The target is a putative 5-carboxymethyl-2-hydroxymuconate delta-isomerase from Microscilla: MPHFVIECNQSIIERKKPEEVVQAVFDVANASGLFDVQNIKVRLNPYQYYLTANTQADFIHVFARIMEGRTTEMKSILAKKITACLVEMFPNVASVSVDVSDLEKATYCNKRMLS

The starting nanobody, numbered sequentially along its chain: QVQLQESGGGLVQAGGSLRLSCAVSGSFKRIPAVDWYRQAPGKQRELVASLVRDESPDYADSVKGRFTITRDNAKNTVYLQMNSLKPEDTAVYYCHALVLPKGGGPGLSFYWGQGTQVTVSS

Modelled complex:
């Protein structure tokens, strides 16, 4: 059920294969111990049109949506580790950020819940 | 090629102290994140302390104020200072790190140590 959406500009995936970036975020999420490995979903969406600091400077942002019930500290550690991983992969990208937010149990649904 | 080895575990009386060490060896460039986890018998492995780059450390609520994670970059060693130990702290303690290896091998990866036993008697 956790979803990790990586957003970046196109030139990011010209420097590293998108599969490597997806795998890196997957590995951080898996190592956290917060999730069943079978439930972790990671995807990458490159943007052709964007502004960062009023220019086309590189950026990477990750939206991490996880089931509610984890502490703020657990979420903070997850965000810090994903950010550190991406900064190491892309040391010359100034704008790297991660947002961890809760999925509300009452309004989240997947196929398994309907069977 | 990269290996993590914990040491400093043992038997200690309640209220006592121990300092765990985790030596990182092998061919690597940087260690951006280091953690300590623990696993008590019959329980799931839980995070104890985490240190990411130069940020303030994070701690589990159960150990705040008693445990301190630090690192010595010159020695490539991570420490866990454990004070005011309680029987509930009895567990195998694992070092965990995000490491950037040297050379043409795989890139940034996570590594686990083998664990060191800490036993706190009442």
């Amino acid at each position: 059920m956790p979803h990790f959406v990586i957003e970046c500009n196109q030139s990011i995936i010209e420097r590293k294969k998108p599969e490597e970036v997806v795998q890196a975020v997957f590995d951080v999420a898996n190592a956290s111990g917060l999730f069943d490995v079978q439930n972790i979903k990671v995807r990458l969406n490159p943007y052709q049109y964007y502004l960062t600091a009023n220019t086309q400077a590189d950026f990477i942002h990750v939206f991490a949506r996880i089931m509610e019930g984890r502490t703020t500290e657990m979420k903070s550690i997850l965000a810090k580790k994903i950010t550190a991983c991406l900064v190491e992969m892309f040391p010359n990208v100034a704008s790297v950020s991660v947002d961890v937010s809760d999925l509300e149990k009452a309004t989240y649904c997947n196929k398994r819940m309907l069977s | 090629q990269v290996q993590l080895q914990e040491s400093g575990g043992g038997l200690v009386q309640a209220g006592g102290s121990l300092r765990l060490s985790c030596a990182v060896s092998g061919s690597f460039k940087r260690i951006p994140a280091v953690d300590w986890y623990r696993q008590a018998p019959g329980k799931q492995r839980e995070l104890v302390a985490s240190l990411v780059r130069d940020e303030s450390p994070d701690y589990a609520d159960s150990v705040k104020g008693r445990f301190t994670i630090t690192r010595d970059n010159a020695k490539n060693t991570v420490y866990l200072q454990m004070n005011s130990l309680k029987p509930e702290d009895t567990a195998v303690y694992y070092c965990h790190a995000l490491v950037l290896p040297k050379g043409g091998g795989p890139g940034l990866s996570f590594y686990w140590g083998q664990g060191t036993q800490v036993t706190v008697s009442s």

Every structure and every effect on binding described here is predicted by computation rather than measured.

What happens when the nanobody takes D58H in CDR2 and L98M in CDR3? It is predicted to bind far better, and this design becomes the baseline. His58 gives up a salt bridge to target Lys80 but removes a negative charge beside target Glu73, which it now touches. Met98 keeps leucine's contact with target Cys85 and also reaches Lys81. Either reduced repulsion or broader packing could explain the gain.

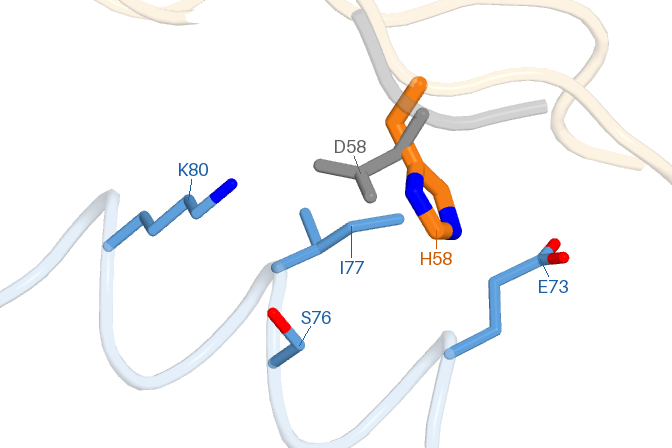
D58H, with the old side chain gray, the new one orange, and target Glu73, Ser76, Ile77 and Lys80 blue. Only one of the repeated predictions is pictured each time, with dashes for its possible hydrogen bonds; some don't hold up in repeat predictions, and the text doesn't count them.

How do S50R and R53K, both in CDR2, fare? The design scores far below the baseline, with no reliable bound structure. Ser50 only grazes target Ile77 and Lys81, so a long, positive arginine may be crowded or repelled there. Lysine may also reproduce Arg53's salt bridge to target Glu88 poorly.

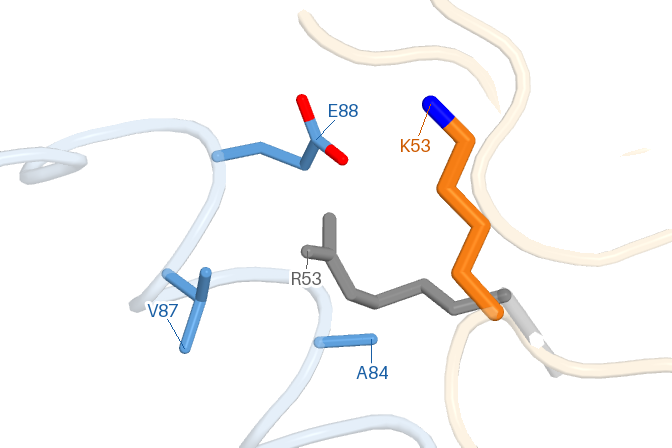
R53K laid onto the baseline pose, near target Ala84, Val87 and Glu88.

What about two aromatic rings in CDR2, E55F and H58Y? The pair is predicted to be beneficial, and both are carried forward. Glu55 has no lasting contact, whereas Phe55 lies against target Lys80, plausibly using the hydrocarbon stretch of that lysine. Tyr58 touches target Glu73 and Ile77 as histidine does. The new contact suggests Phe55 helps, though its effect is not isolated.

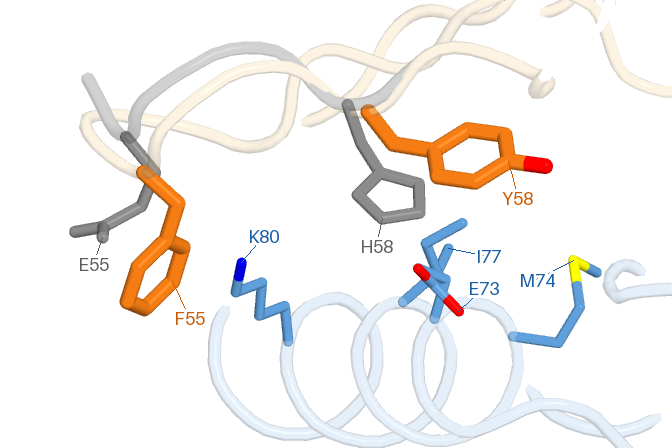
H58Y and E55F with target Glu73, Met74, Ile77 and Lys80.

How does CDR1 respond to A33E and D35W? This design is expected to be a much weaker binder, and its placement is uncertain. In the baseline, Ala33 touches target Lys81 and Asp35 forms a salt bridge with it. Tryptophan removes that charge pair, and both mutations add bulk where space may be tight.

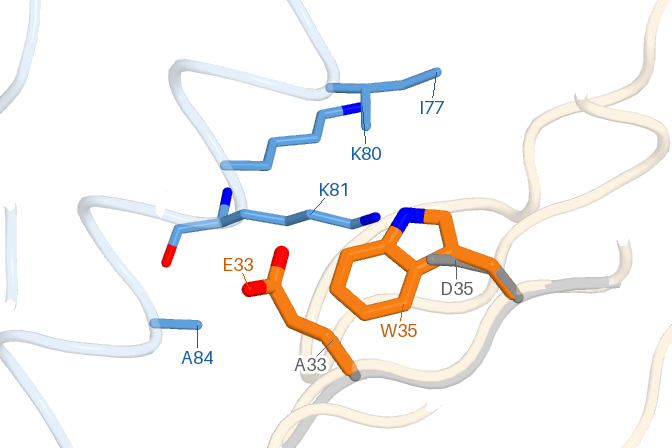
A33E and D35W laid onto the baseline pose, near target Ile77, Lys80, Lys81 and Ala84.

What follows from R30Y in CDR1 with L100V in CDR3? Predicted binding is far worse. Both positions still touch target Glu88, but Arg30's salt bridge becomes a hydrogen bond from neutral tyrosine. Elsewhere, Ala33 parts from target Lys81 and Pro106 from target Glu20, so the cost may go beyond the lost charge.

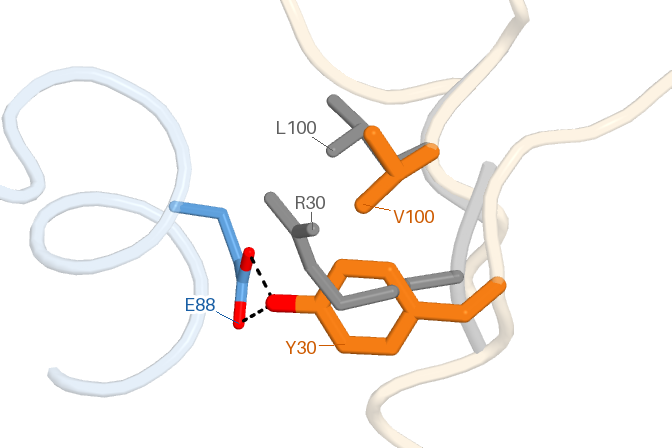
R30Y and L100V around target Glu88.

What if two CDR3 side chains shrink, through L108V and F110V? The change is predicted to be neutral and is not kept. The nanobody shifts: position 108 leaves target Cys85 and Glu88 for Asp27 and Val28, while Val110 retains only target Ala31 from phenylalanine's patch. New contacts, including a hydrogen bond from Val108's backbone to target Asp27, may offset the losses.

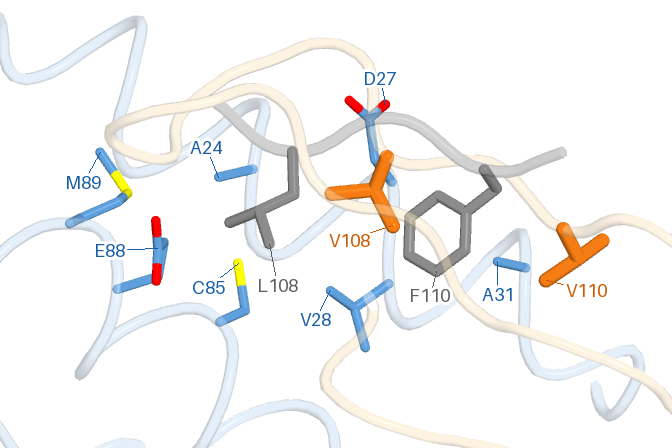
L108V and F110V with target Asp27, Val28, Ala31, Cys85 and Glu88.

Where do D35G in CDR1 and P106Y in CDR3 leave the design? It scores far below the baseline and cannot be placed with confidence. Glycine removes the salt bridge to target Lys81, while tyrosine replaces a proline resting on target Glu20. The missing charge is a likely cause, though both mutations could also loosen the backbone.

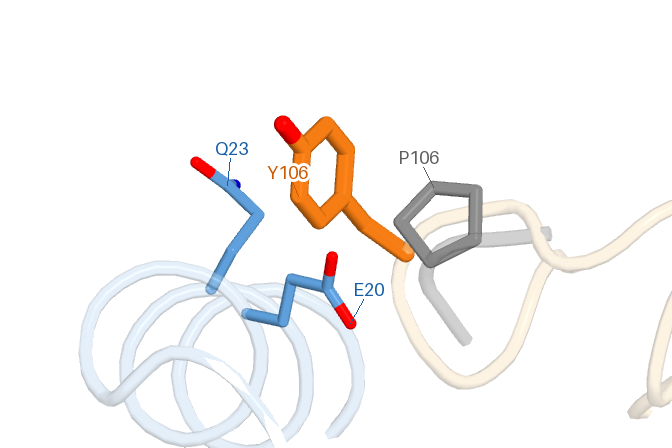
P106Y laid onto the baseline pose, near target Glu20 and Gln23.

What do Y58D in CDR2 and L108V in CDR3 do together? They give a better predicted binder, which becomes the baseline. The restored Asp58 loses tyrosine's packing against target Glu73, but hydrogen-bonds to target Ser76 and regains the Lys80 salt bridge. Val108 keeps target Cys85 and lets go of Glu88, while Phe55 extends to target Thr83. Aspartate's return suggests that the first design's gain may owe more to Met98, or that the best residue at 58 depends on its neighbors.

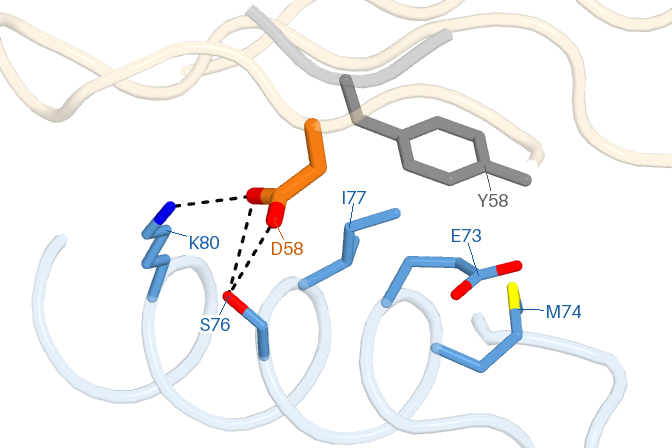
Y58D with target Glu73, Met74, Ser76, Ile77 and Lys80.

What comes of two isoleucines, K29I in CDR1 and P106I in CDR3? The design scores about level with the baseline, which stays. Position 29 has no consistent target contact with either side chain, and Ile106 touches target Glu20 just as proline does. The proline ring therefore seems dispensable.

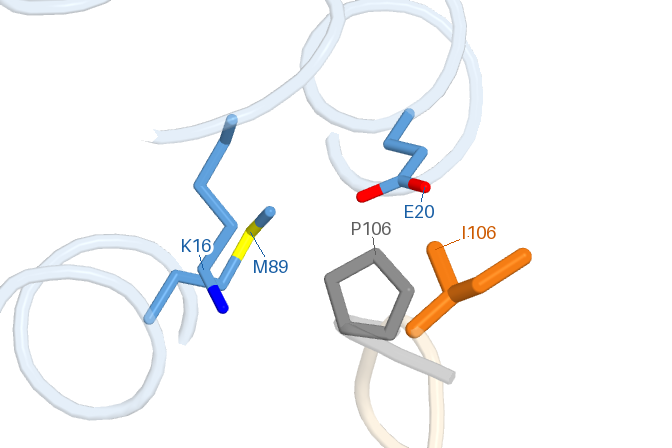
P106I with target Lys16, Glu20 and Met89.

How about D58Q in CDR2 with V108L in CDR3? This design is predicted to bind worse. Gln58 hydrogen-bonds to target Glu73, Ser76 and Lys80 but cannot form a salt bridge. Leu108 still touches target Cys85, although Met98 no longer does, and Phe55 loses target Thr83. Extra hydrogen bonds apparently do not repay the lost charge pair and packing.

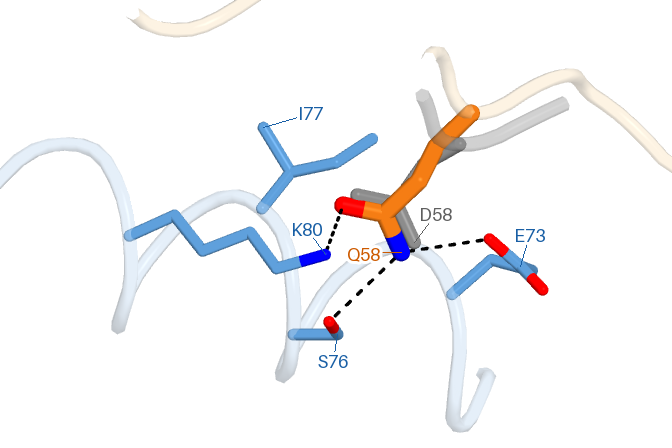
D58Q with target Glu73, Ser76, Ile77 and Lys80.

What is the effect of R30H in CDR1 and P106T in CDR3? Predicted binding is about the same, and neither is kept. His30 trades the salt bridge with target Glu88 for a hydrogen bond. Thr106 adds a hydrogen bond to target Glu20 and a contact with Lys16. Both changes may be minor, or one may cancel the other.

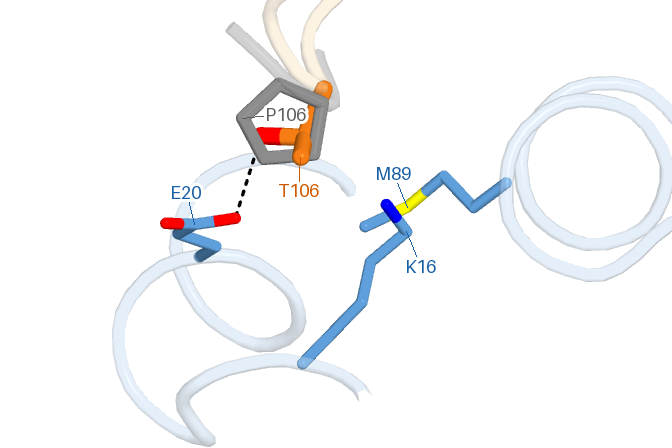
P106T with target Lys16, Glu20 and Met89.

How do D35N in CDR1 and F110Y in CDR3 compare with the baseline? They are predicted to be strongly deleterious, leaving no dependable model of the complex. Asparagine has nearly aspartate's shape but lacks the charge that pairs with target Lys81, which points to that charge as important. Tyrosine's added hydroxyl, near target Asp27, Val28 and Ala31, could also contribute.

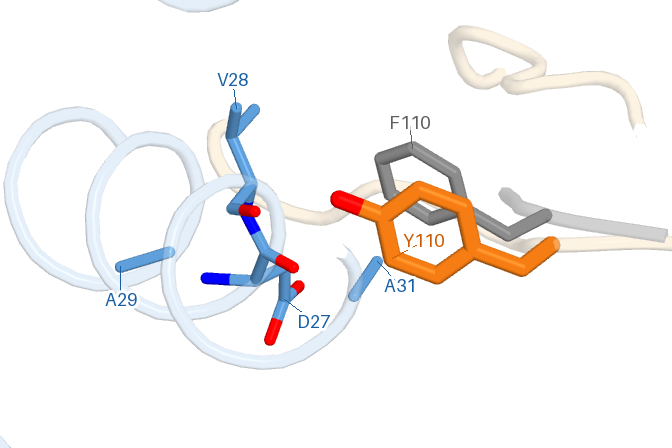
F110Y laid onto the baseline pose, near target Asp27, Val28, Ala29 and Ala31.

What if P32K adds a positive charge to CDR1 while R53M removes one from CDR2? The exchange is predicted to be neutral, so the baseline stands. Lys32 forms a salt bridge with target Glu88, which proline only touches. The bridges from positions 53 and 30 disappear, and Met53 settles against target Ala84. The target's Glu88 seems able to accept a positive partner from different positions.

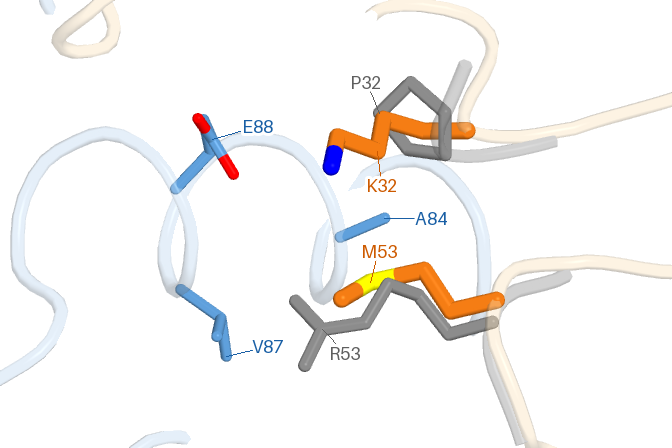
R53M and P32K with target Ala84, Val87 and Glu88.

How does the nanobody take R30Y in CDR1 with D58F in CDR2? It becomes a poorer predicted binder. Tyr30 touches target Glu88 without a salt bridge. Phe58 lies across target Glu73, Met74 and Ile77, giving up the polar bonds to Ser76 and Lys80. Aromatic packing appears an inadequate substitute for these charge pairs.

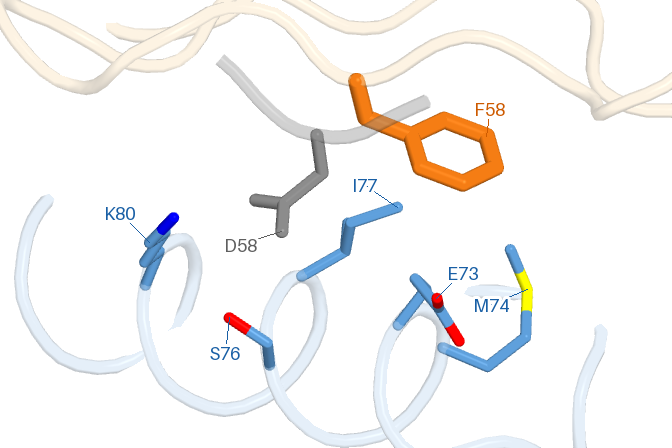
D58F with target Glu73, Met74, Ser76, Ile77 and Lys80.

What results from S50Y and F55L in CDR2? The design is expected to be a far weaker binder. Tyr50 keeps serine's contact with target Ile77 and hydrogen-bonds to target Ser76, but Asp58 loses its own bond there. Leu55 holds target Lys80 without reaching Thr83, and Ser56 loses its backbone hydrogen bond to that lysine. Bulk at 50 may disturb the loop, while the smaller residue at 55 covers less of the helix.

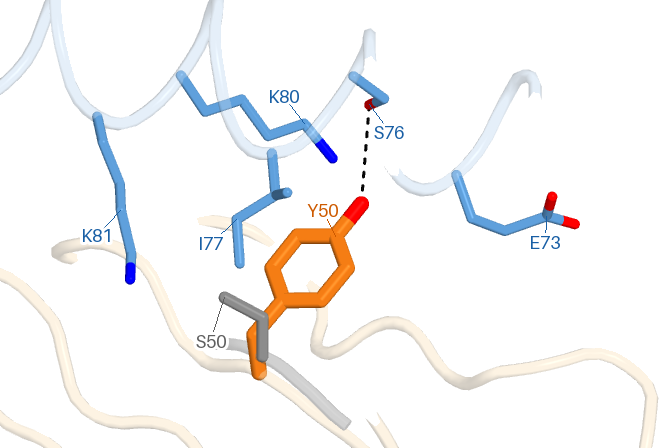
S50Y with target Glu73, Ser76, Ile77, Lys80 and Lys81.

And if D58Q in CDR2 is paired with M98F in CDR3? The result scores far below the baseline. Glutamine again turns the salt bridge with target Lys80 into a hydrogen bond. Phe98 touches target Cys85 but not Lys81, and Val108 loses its contact with that cysteine. The drop exceeds that of the earlier D58Q design, suggesting that a rigid ring fits here less well than flexible methionine.

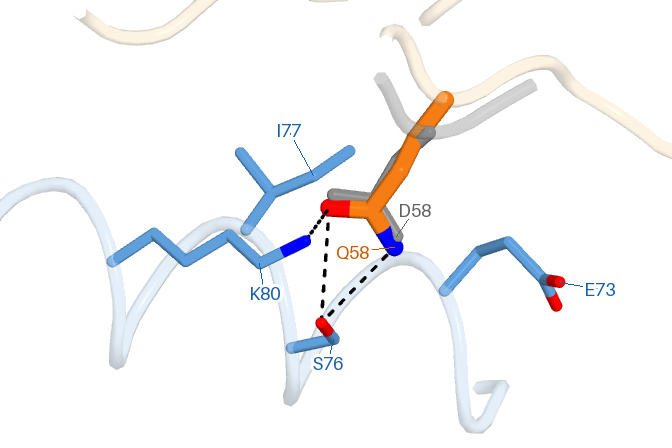
D58Q beside target Glu73, Ser76, Ile77 and Lys80.

What do H96I and F110D do in CDR3? They are predicted to be neutral and are not carried forward. His96 only brushes the target, and Ile96 makes no stable contact. Asp110 gives up phenylalanine's packing against target Asp27 and Val28 and scarcely reaches Ala31. Other loop contacts rearrange, with Gly107's backbone bonding to target Asp27, but they do not clearly explain why losing the ring costs so little.

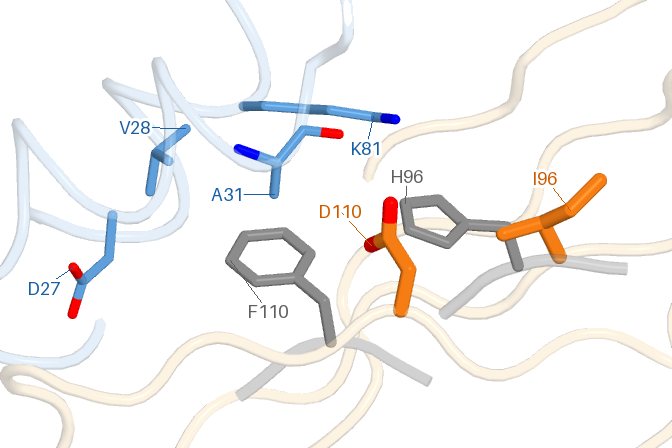
F110D and H96I with target Asp27, Val28, Ala31 and Lys81.

What happens when R53N and D58S make two CDR2 residues uncharged? The nanobody is predicted to bind worse. Asn53 loses the salt bridge to target Glu88 and just skims Ala84. Ser58 hydrogen-bonds to target Glu73 in place of aspartate's bonds to Ser76 and Lys80. Either lost charge pair could be responsible.

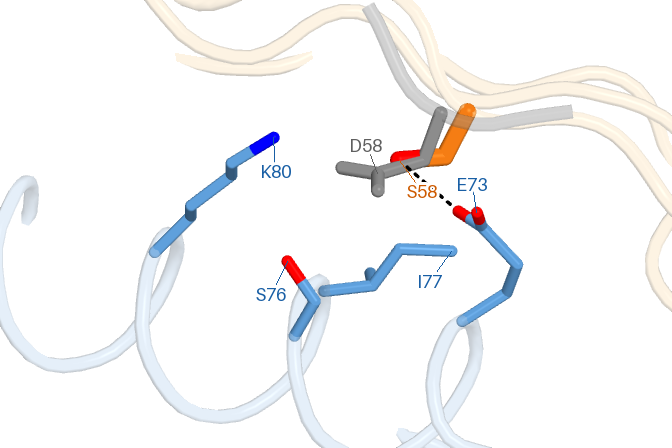
D58S with target Glu73, Ser76, Ile77 and Lys80.

How do R30Y and D35G combine in CDR1? They make a much poorer predicted binder, with no trustworthy bound arrangement. The mutations remove side chains that form salt bridges with target Glu88 and Lys81. Every design that replaces Asp35 loses a reliable pose, whereas the other R30Y designs keep one, so suspicion falls mainly on position 35.

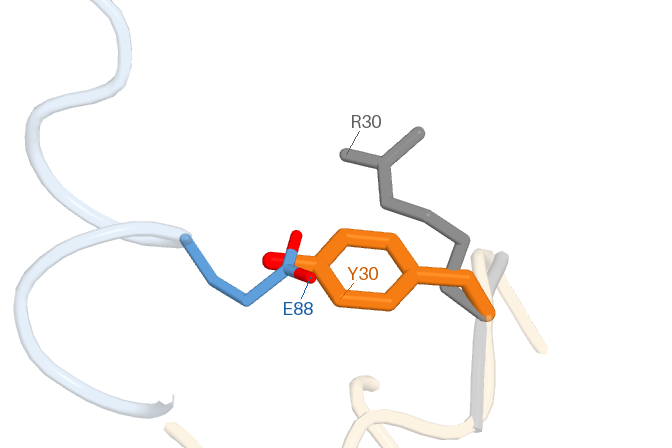
R30Y laid onto the baseline pose, near target Glu88.

The best design overall carries E55F, L98M and L108V, with position 58 back at aspartate. It is predicted to bind far better than the starting nanobody, and its interface is modelled with confidence: QVQLQESGGGLVQAGGSLRLSCAVSGSFKRIPAVDWYRQAPGKQRELVASLVRDFSPDYADSVKGRFTITRDNAKNTVYLQMNSLKPEDTAVYYCHAMVLPKGGGPGVSFYWGQGTQVTVSS

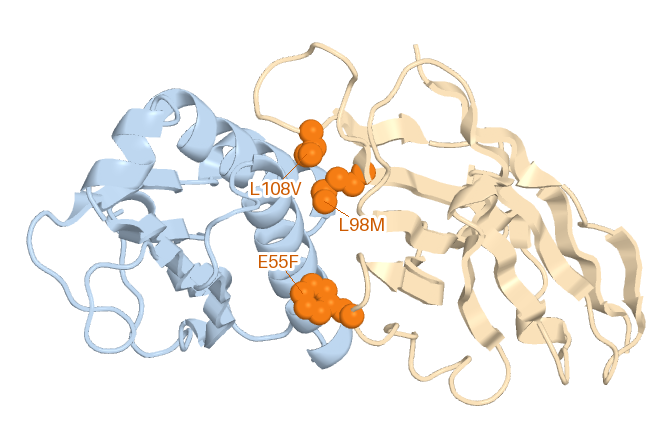
The final complex, with the target pale blue, the nanobody pale orange, and side chains that differ from the start as orange spheres.

What, then, does this target want from a binder? The predictions favor opposite charges along one of its helices: Asp35 for target Lys81, Asp58 for target Lys80, and a positive partner for target Glu88, supplied here by Arg30 and Arg53. Around these they favor nonpolar packing, with Phe55 on target Lys80 and Thr83, flexible Met98 on target Lys81 and Cys85, and compact Val108 on the same cysteine. Binder positions 29, 106 and 110 can tolerate some variety.

Because the mutations come in pairs, each preference is an inference. The patterns argue most strongly against replacing Asp35, and also against bulky residues at 50, tyrosine at 30, phenylalanine at 98, and removing Asp58's charge from the final design.